# Interface swaps in a minibinder against tubulin-specific chaperone C

The target is tubulin-specific chaperone C.

Target sequence: GPGPPLCGFRGAEGQVLELGPDELRQQDVVLAELCSCRVLLRGNPNTLRVSGCRNCTVLCGPVSTSVMVDGCHGCTLALACQQLRTHATRDTQLYTAVVSRTILEGCASIRLAPYSWTYPGIEADFEASGLDLQHCHCDLVDDFNWLVPDQPSPNWSIIRKDEQVTCWD

Starting binder: MLYELVFLNVKIKTEEELEELTRKVTEAILKENGAKDIELKRIWPDDPRNFEVKLIDENGKERKGFAYRGKVGENTGLLLINIL

Predicted starting complex, target first:
Amino acid sequence: GPGPPLCGFRGAEGQVLELGPDELRQQDVVLAELCSCRVLLRGNPNTLRVSGCRNCTVLCGPVSTSVMVDGCHGCTLALACQQLRTHATRDTQLYTAVVSRTILEGCASIRLAPYSWTYPGIEADFEASGLDLQHCHCDLVDDFNWLVPDQPSPNWSIIRKDEQVTCWD
Amino acid sequence: MLYELVFLNVKIKTEEELEELTRKVTEAILKENGAKDIELKRIWPDDPRNFEVKLIDENGKERKGFAYRGKVGENTGLLLINIL
């Protein structure tokens, strides 16, 4: 049947926004039209959709299925999931653990690094998510706007280790 | 396993036509490679381009994956099928 009311946040500006495990457990989460927000999702959602966000930091526990990042600009996201879709997004850093593949479409200036966010209870959330961490990648990328054989895409790069965020507090 | 298919003339078709084509082609590719009981379900109800795939492979094992149709040029699309 229809799911519960949408879980997430919409239209906030300049705020720290948080959801915990009970609110997130297997929910379909939407973050929309946020500006200059810091969002902390400490739990295991089923899906996550991040749309129209600018200058935000989004830190999310393991997502059981898919994440879509759409129309975002100047964001930093920590995401673990089966499939990651990034669409119409630029100037954005993605710290990821992706089991399947990362898809880029209409993107530029995307910077990637391994997922490193942690919080008390994250281990249980990863177990509940069913994600196969031994087969996760941050750099297995399909850029739909760069089909040039034998040339790496100019639209994404790996963040140098000495430039990666390792303390998210 | 990864399968890729290039779609031409995507701009002259509606999204409904492209979804139908995506579903038929995905099923055909998977069946040709031994899959049975193929189910495709939109991951998000408002997104006609991204599907969760469930199937029984040639060895009788249940498998899951994703099928995604994206735009790679003005008149060109790409279908990715990734079975975990």

All structures and binding outcomes here are predicted in silico rather than measured.

## Trial 1: N50S + L80K

Binder N50, on strand 3, hydrogen-bonds to target Q83, while L80, on strand 5, rests against target I103, D142 and F144. The pair is predicted to be neutral, so the starting design remains the current lead. S50 bonds to target R85 instead, and K80 forms a salt bridge with target D142 but leaves I103. The new interactions may simply offset the lost ones.

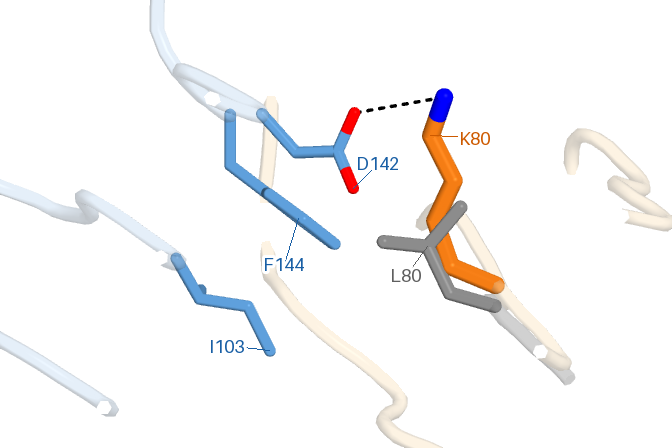
L80K beside target I103, D142 and F144, with the old side chain gray, the new one orange and target residues blue. Each close-up shows one of several predicted models, with close polar atoms joined by dashes; the text goes by what most predictions agree on, which may be fewer bonds.

## Trial 2: L2I + F66A

On strand 1, binder L2 touches target R101; on strand 4, F66 covers target Q82, Q83 and S100. Predicted affinity falls sharply. I2 keeps its contact, whereas A66 only grazes target Q83, and binder W44 loses target T47. Removal of the broad aromatic ring is the likelier cause, although the swaps are not tested separately.

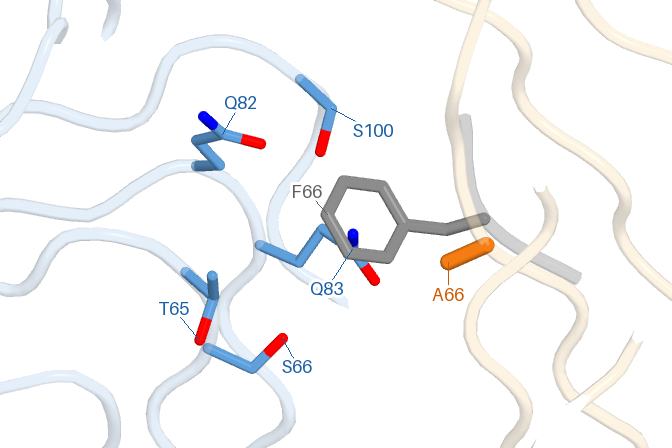
F66A near target Q82, Q83 and S100.

## Trial 3: I43N + W44S

In a binder loop, I43 touches target S66 and W44 lies across target T47, S66, V67 and M68. The variant underperforms in silico. N43 hydrogen-bonds to target S66, but S44 finds no lasting partner. Binder Y3 picks up target R101 and D142, apparently too little to replace the surface that tryptophan covers.

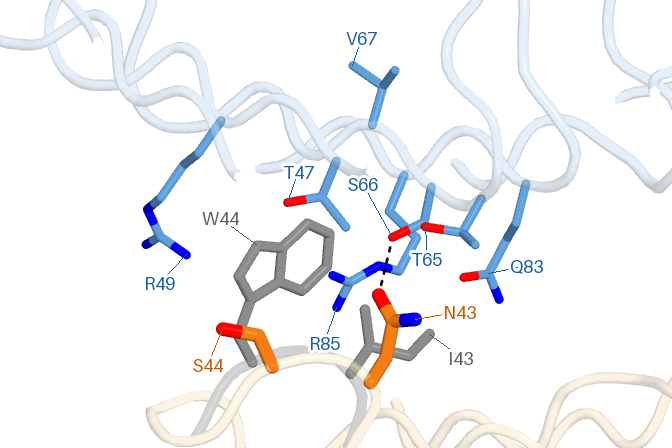
I43N and W44S with target T47, S66 and V67.

## Trial 4: N50H + L80Q

Binder N50 bonds to target Q83, and L80 sits against target I103, D142 and F144. Predicted affinity rises, and the variant becomes the current lead. H50 keeps the bond and adds contact with target R85, while Q80 trades leucine's packing for a hydrogen bond to target D142. A slim, neutral amide may suit the space beside that carboxylate, but either swap could be responsible.

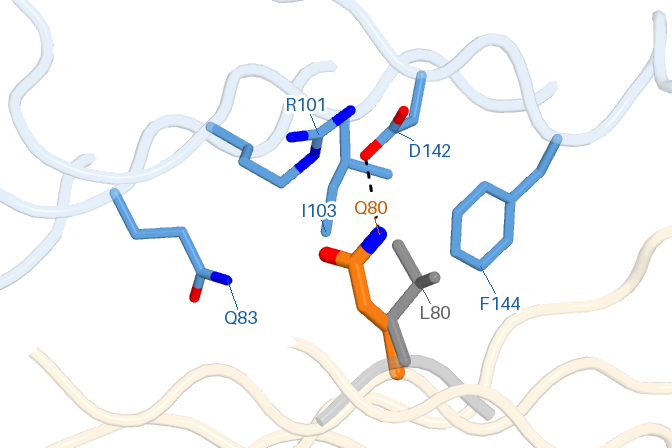
L80Q among target I103, D142 and F144.

## Trial 5: Y68N + Q80W

Binder Y68, on strand 4, hydrogen-bonds to target R85 and E105 and lies against R85, I103 and F144. Binder Q80 bonds to target D142. The result is a large predicted loss. N68 bonds to target Q83 and R85 but not E105, and binder D47 loses its salt bridge to target R85. W80 keeps its bond and touches more of the target, so extra contact there does not appear to offset the disrupted polar network.

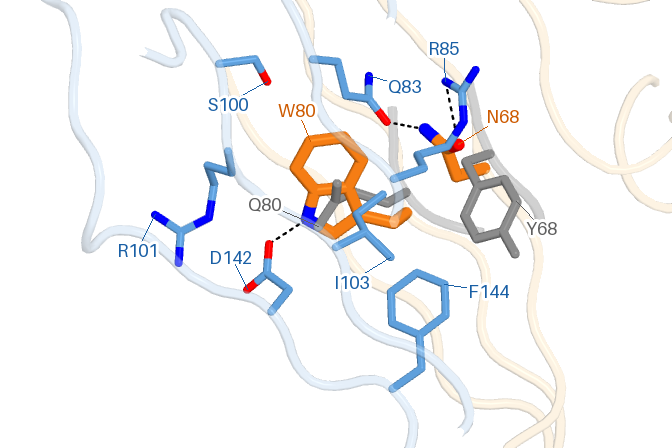
Y68N and Q80W with target Q83, R85, I103, D142 and F144.

## Trial 6: D47Y + Q80K

Binder loop residue D47 pairs with target R85, and Q80 with target D142. Together the swaps are predicted to be strongly deleterious. Y47 touches target M68 and hydrogen-bonds to R85, K80 forms a salt bridge with target D142, and binder Y68 loses its bond to target R85. Depriving that arginine of its acidic partner may cost more than the new salt bridge returns.

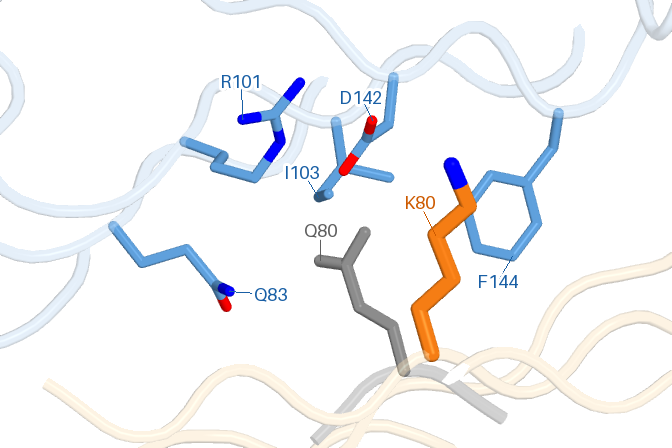
Q80K near target R101, I103 and D142.

## Trial 7: D47Y + G70Y

Binder D47 bridges to target R85, while G70, on strand 4, only brushes target E105 and F144. Predicted affinity falls steeply. The variant cannot be placed reliably on the target, so no contacts are available to explain the result. A lost charge pair and crowding at the former glycine are both plausible.

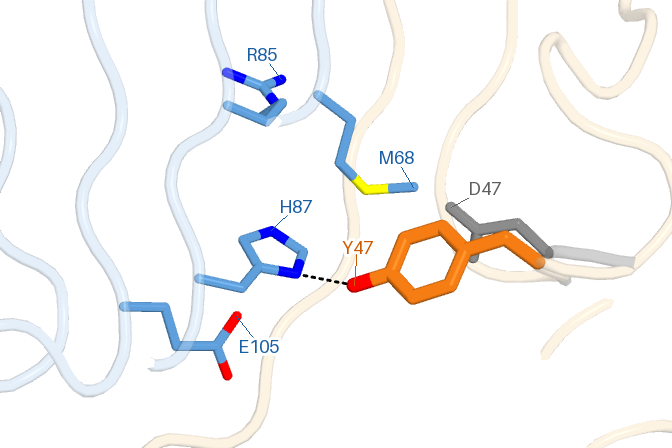
D47Y with target M68, R85 and E105.

## Trial 8: F66A + L78K

In the current lead, F66 covers target T65, Q82 and Q83, and L78, on strand 5, meets target F144. This combination underperforms in silico. A66 retains only target Q83, while K78 stays against target F144 and adds a salt bridge to D142. As in trial 2, the missing ring is a likely contributor.

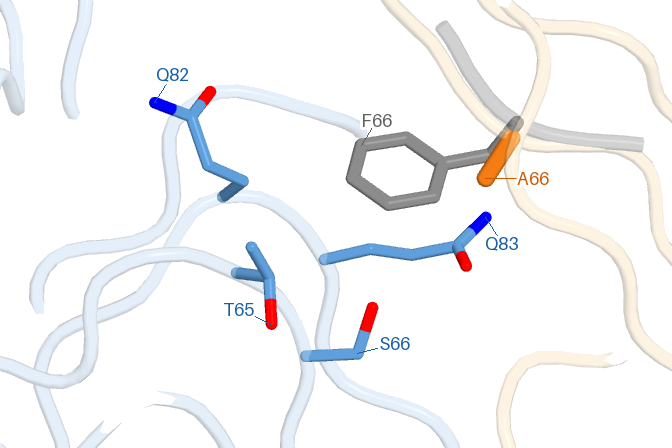
F66A beside target T65, Q82 and Q83.

## Trial 9: E52R + Q80H

Binder E52, on strand 3, makes marginal contact with target T65, and Q80 bonds to target D142. A large predicted loss follows. R52 has no stable partner, whereas H80 keeps the bond and adds contact with target I103 and F144. Binder L2 and F66 slip from target R101 and T65, respectively, but the contacts do not readily explain so large a drop.

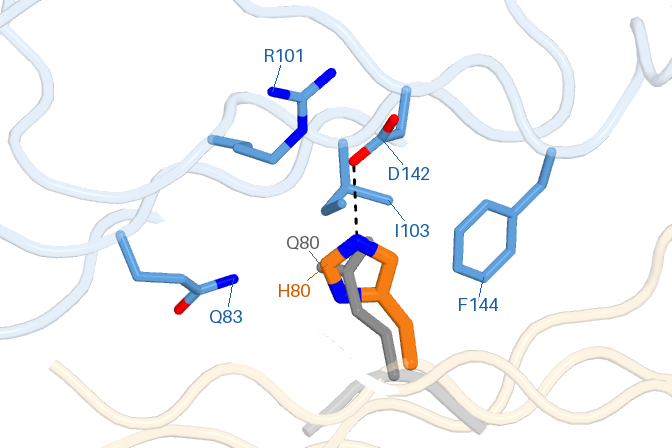
Q80H among target I103, D142 and F144.

## Trial 10: D46N + Y68F

Binder loop residue D46 forms a salt bridge with target R49, and Y68 hydrogen-bonds to target R85 and E105. The variant underperforms in silico by a wide margin. N46 disengages, and F68 touches only target F144. Both swaps roughly preserve shape, which suggests that the charge, the hydroxyl or both matter.

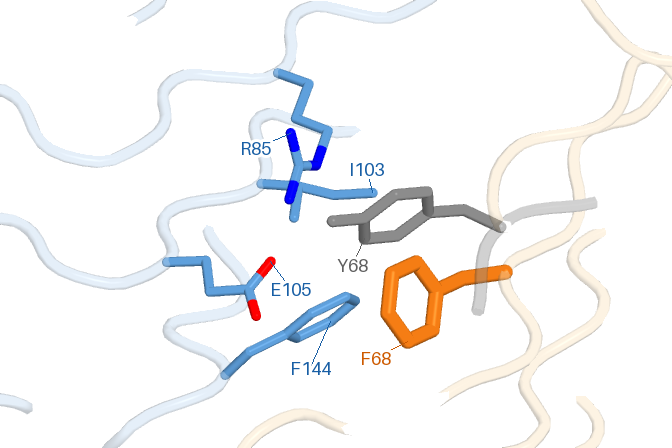
Y68F with target R85, I103, E105 and F144.

## Trial 11: W44F + N82Q

Binder W44 spans target T47, R49, S66, V67 and M68, and binder N82, on strand 5, hydrogen-bonds to target S100. Predicted affinity falls. F44 holds most of the patch but misses target V67, and the new glutamine gives up the bond for contact with target R101. Either the smaller ring or the longer amide could fit less well.

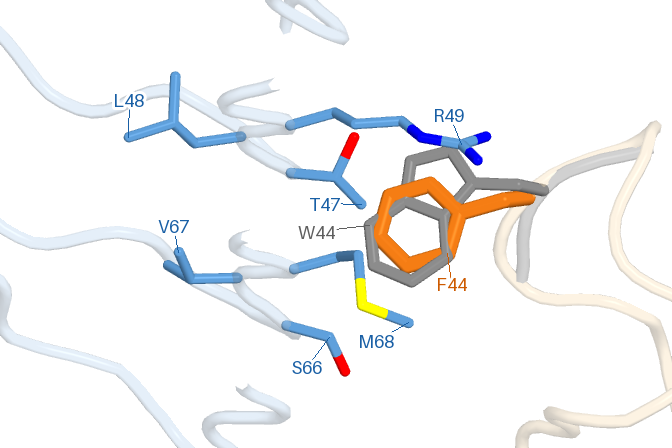
W44F against target T47, R49, S66, V67 and M68.

## Trial 12: F66L + L78F

Binder F66 lies over target T65, Q82 and Q83, and L78 adjoins target F144. The pair is predicted to be strongly deleterious. L66 loses target Q82, F78 gains no new partner, and binder I43 leaves target S66. Hydrophobicity alone seems insufficient, and side-chain shape probably matters at one or both positions.

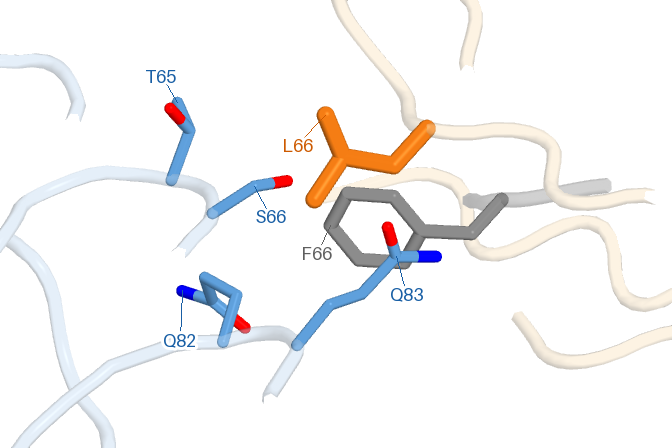
F66L near target T65, Q82 and Q83.

## Trial 13: H50N + N82D

Binder H50 bonds to target Q83 and touches R85, while binder N82 bonds to target S100. The swaps yield a predicted gain and are carried forward. The restored N50 matches histidine's contacts, D82 keeps its bond, and binder F66 and L84 add target S100 and V99, respectively. A negative charge near target R101 may help, though its effect is not isolated.

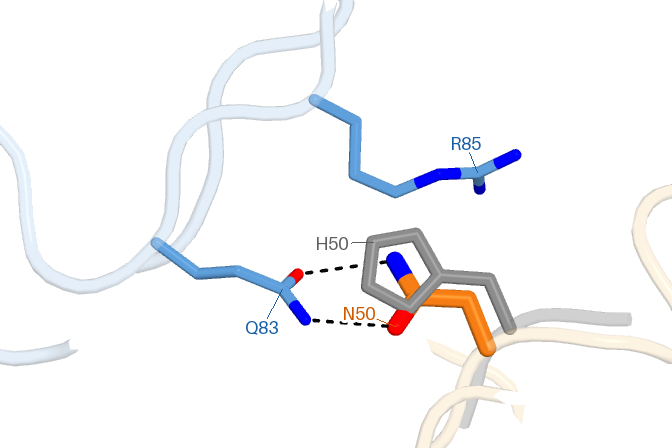
H50N with target Q83 and R85.

## Trial 14: Q80K + L84N

Binder Q80 bonds to target D142, and the C-terminal L84 rests on target V99 and S100. Predicted affinity falls sharply. K80 pairs with target D142 but also approaches the positive R101, N84 makes no lasting contact, and binder D47 loses its salt bridge. Charge repulsion and lost terminal packing may both contribute.

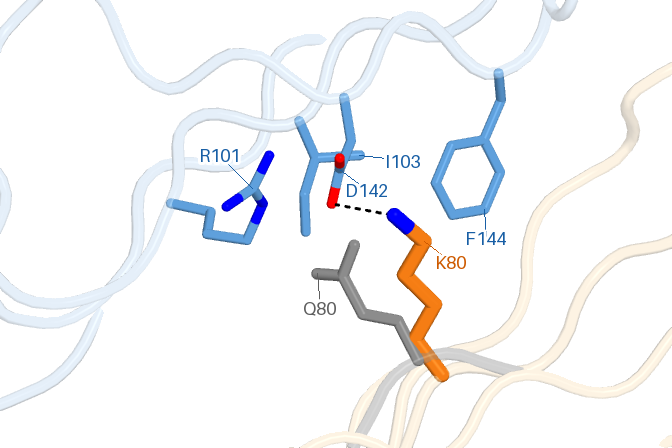
Q80K beside target R101, D142 and F144.

## Trial 15: E4M + I43V

Binder E4, on strand 1, sits near the likewise negative target D142, and I43 touches target S66. The variant outperforms the current lead in silico and replaces it. M4 makes no persistent contact and V43 only skims the target, but binder Y3 now hydrogen-bonds to target R101 and D142, while binder D82 loses its bond to target S100. Relief of charge repulsion is a plausible reason, although the valine may also contribute.

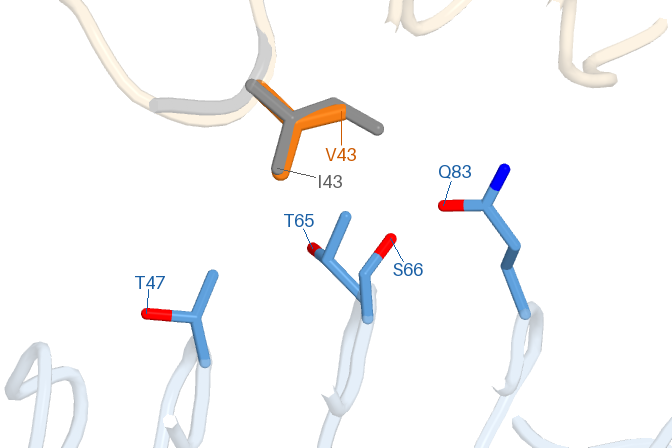
I43V near target T47, T65, S66 and Q83.

## Trial 16: V43K + L78K

Binder V43 lightly contacts target T47, T65, S66 and Q83, and L78 nestles against target F144 and L147. The outcome is a large predicted loss, and no reliable binding arrangement emerges. Lysine may be a poor match for these uncharged surfaces, but there are no contacts to confirm this.

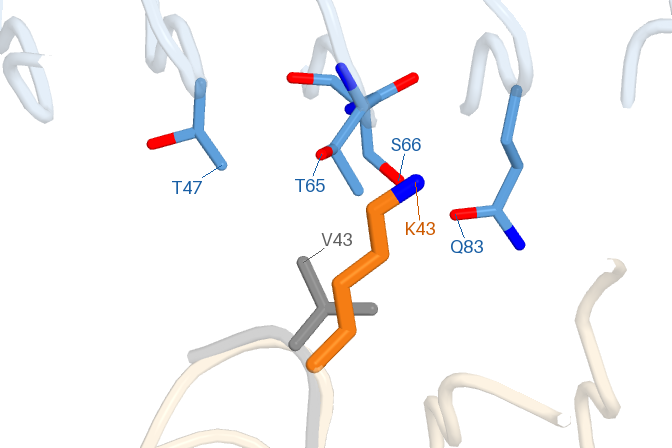
V43K, overlaid on the earlier design's pose, with target T47, T65, S66 and Q83.

## The final design and what the target favors

The best design comes from trial 15 and carries E4M + I43V + L80Q + N82D. Its interface is modelled with confidence, and its predicted affinity is far above that of the starting design.

Final binder: MLYMLVFLNVKIKTEEELEELTRKVTEAILKENGAKDIELKRVWPDDPRNFEVKLIDENGKERKGFAYRGKVGENTGLLQIDIL

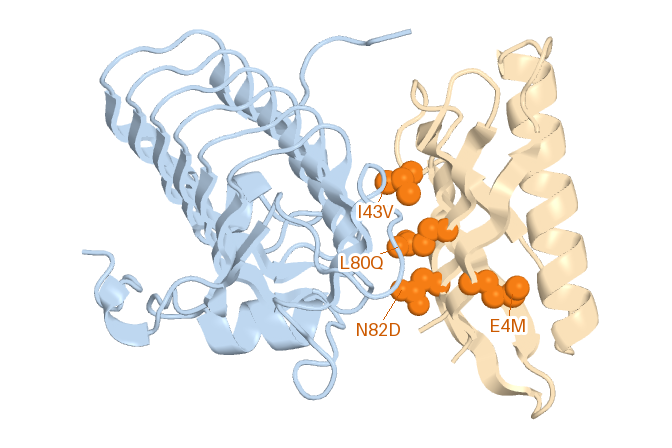
The final complex, with the target pale blue, the binder pale orange and side chains that differ from the start as orange spheres.

The predictions favor a binder anchored by aromatic side chains: W44 over target T47 and S66 to M68, F66 over target T65, Q82 and Q83, and Y68 against target I103 and F144, with hydrogen bonds to R85 and E105. Acidic binder residues meet the target's arginines, D46 pairing with R49 and D47 with R85. Aliphatic residues complete the interface, with binder V72 and L78 on target F144 and L147, and binder L84 on target V99 and S100.

Around target D142, the favored binder has a neutral glutamine at position 80, a hydrogen-bonding Y3 and no negative charge at position 4. Nearby, binder D82 bonds to the backbone of target R101.

Because every trial pairs two swaps, these preferences are inferences. The predictions argue against shrinking the aromatic anchors, neutralizing the loop aspartates, putting lysine at binder position 78, or replacing Q80 with lysine, histidine or tryptophan. An added salt bridge or a wider contact does not by itself raise predicted affinity.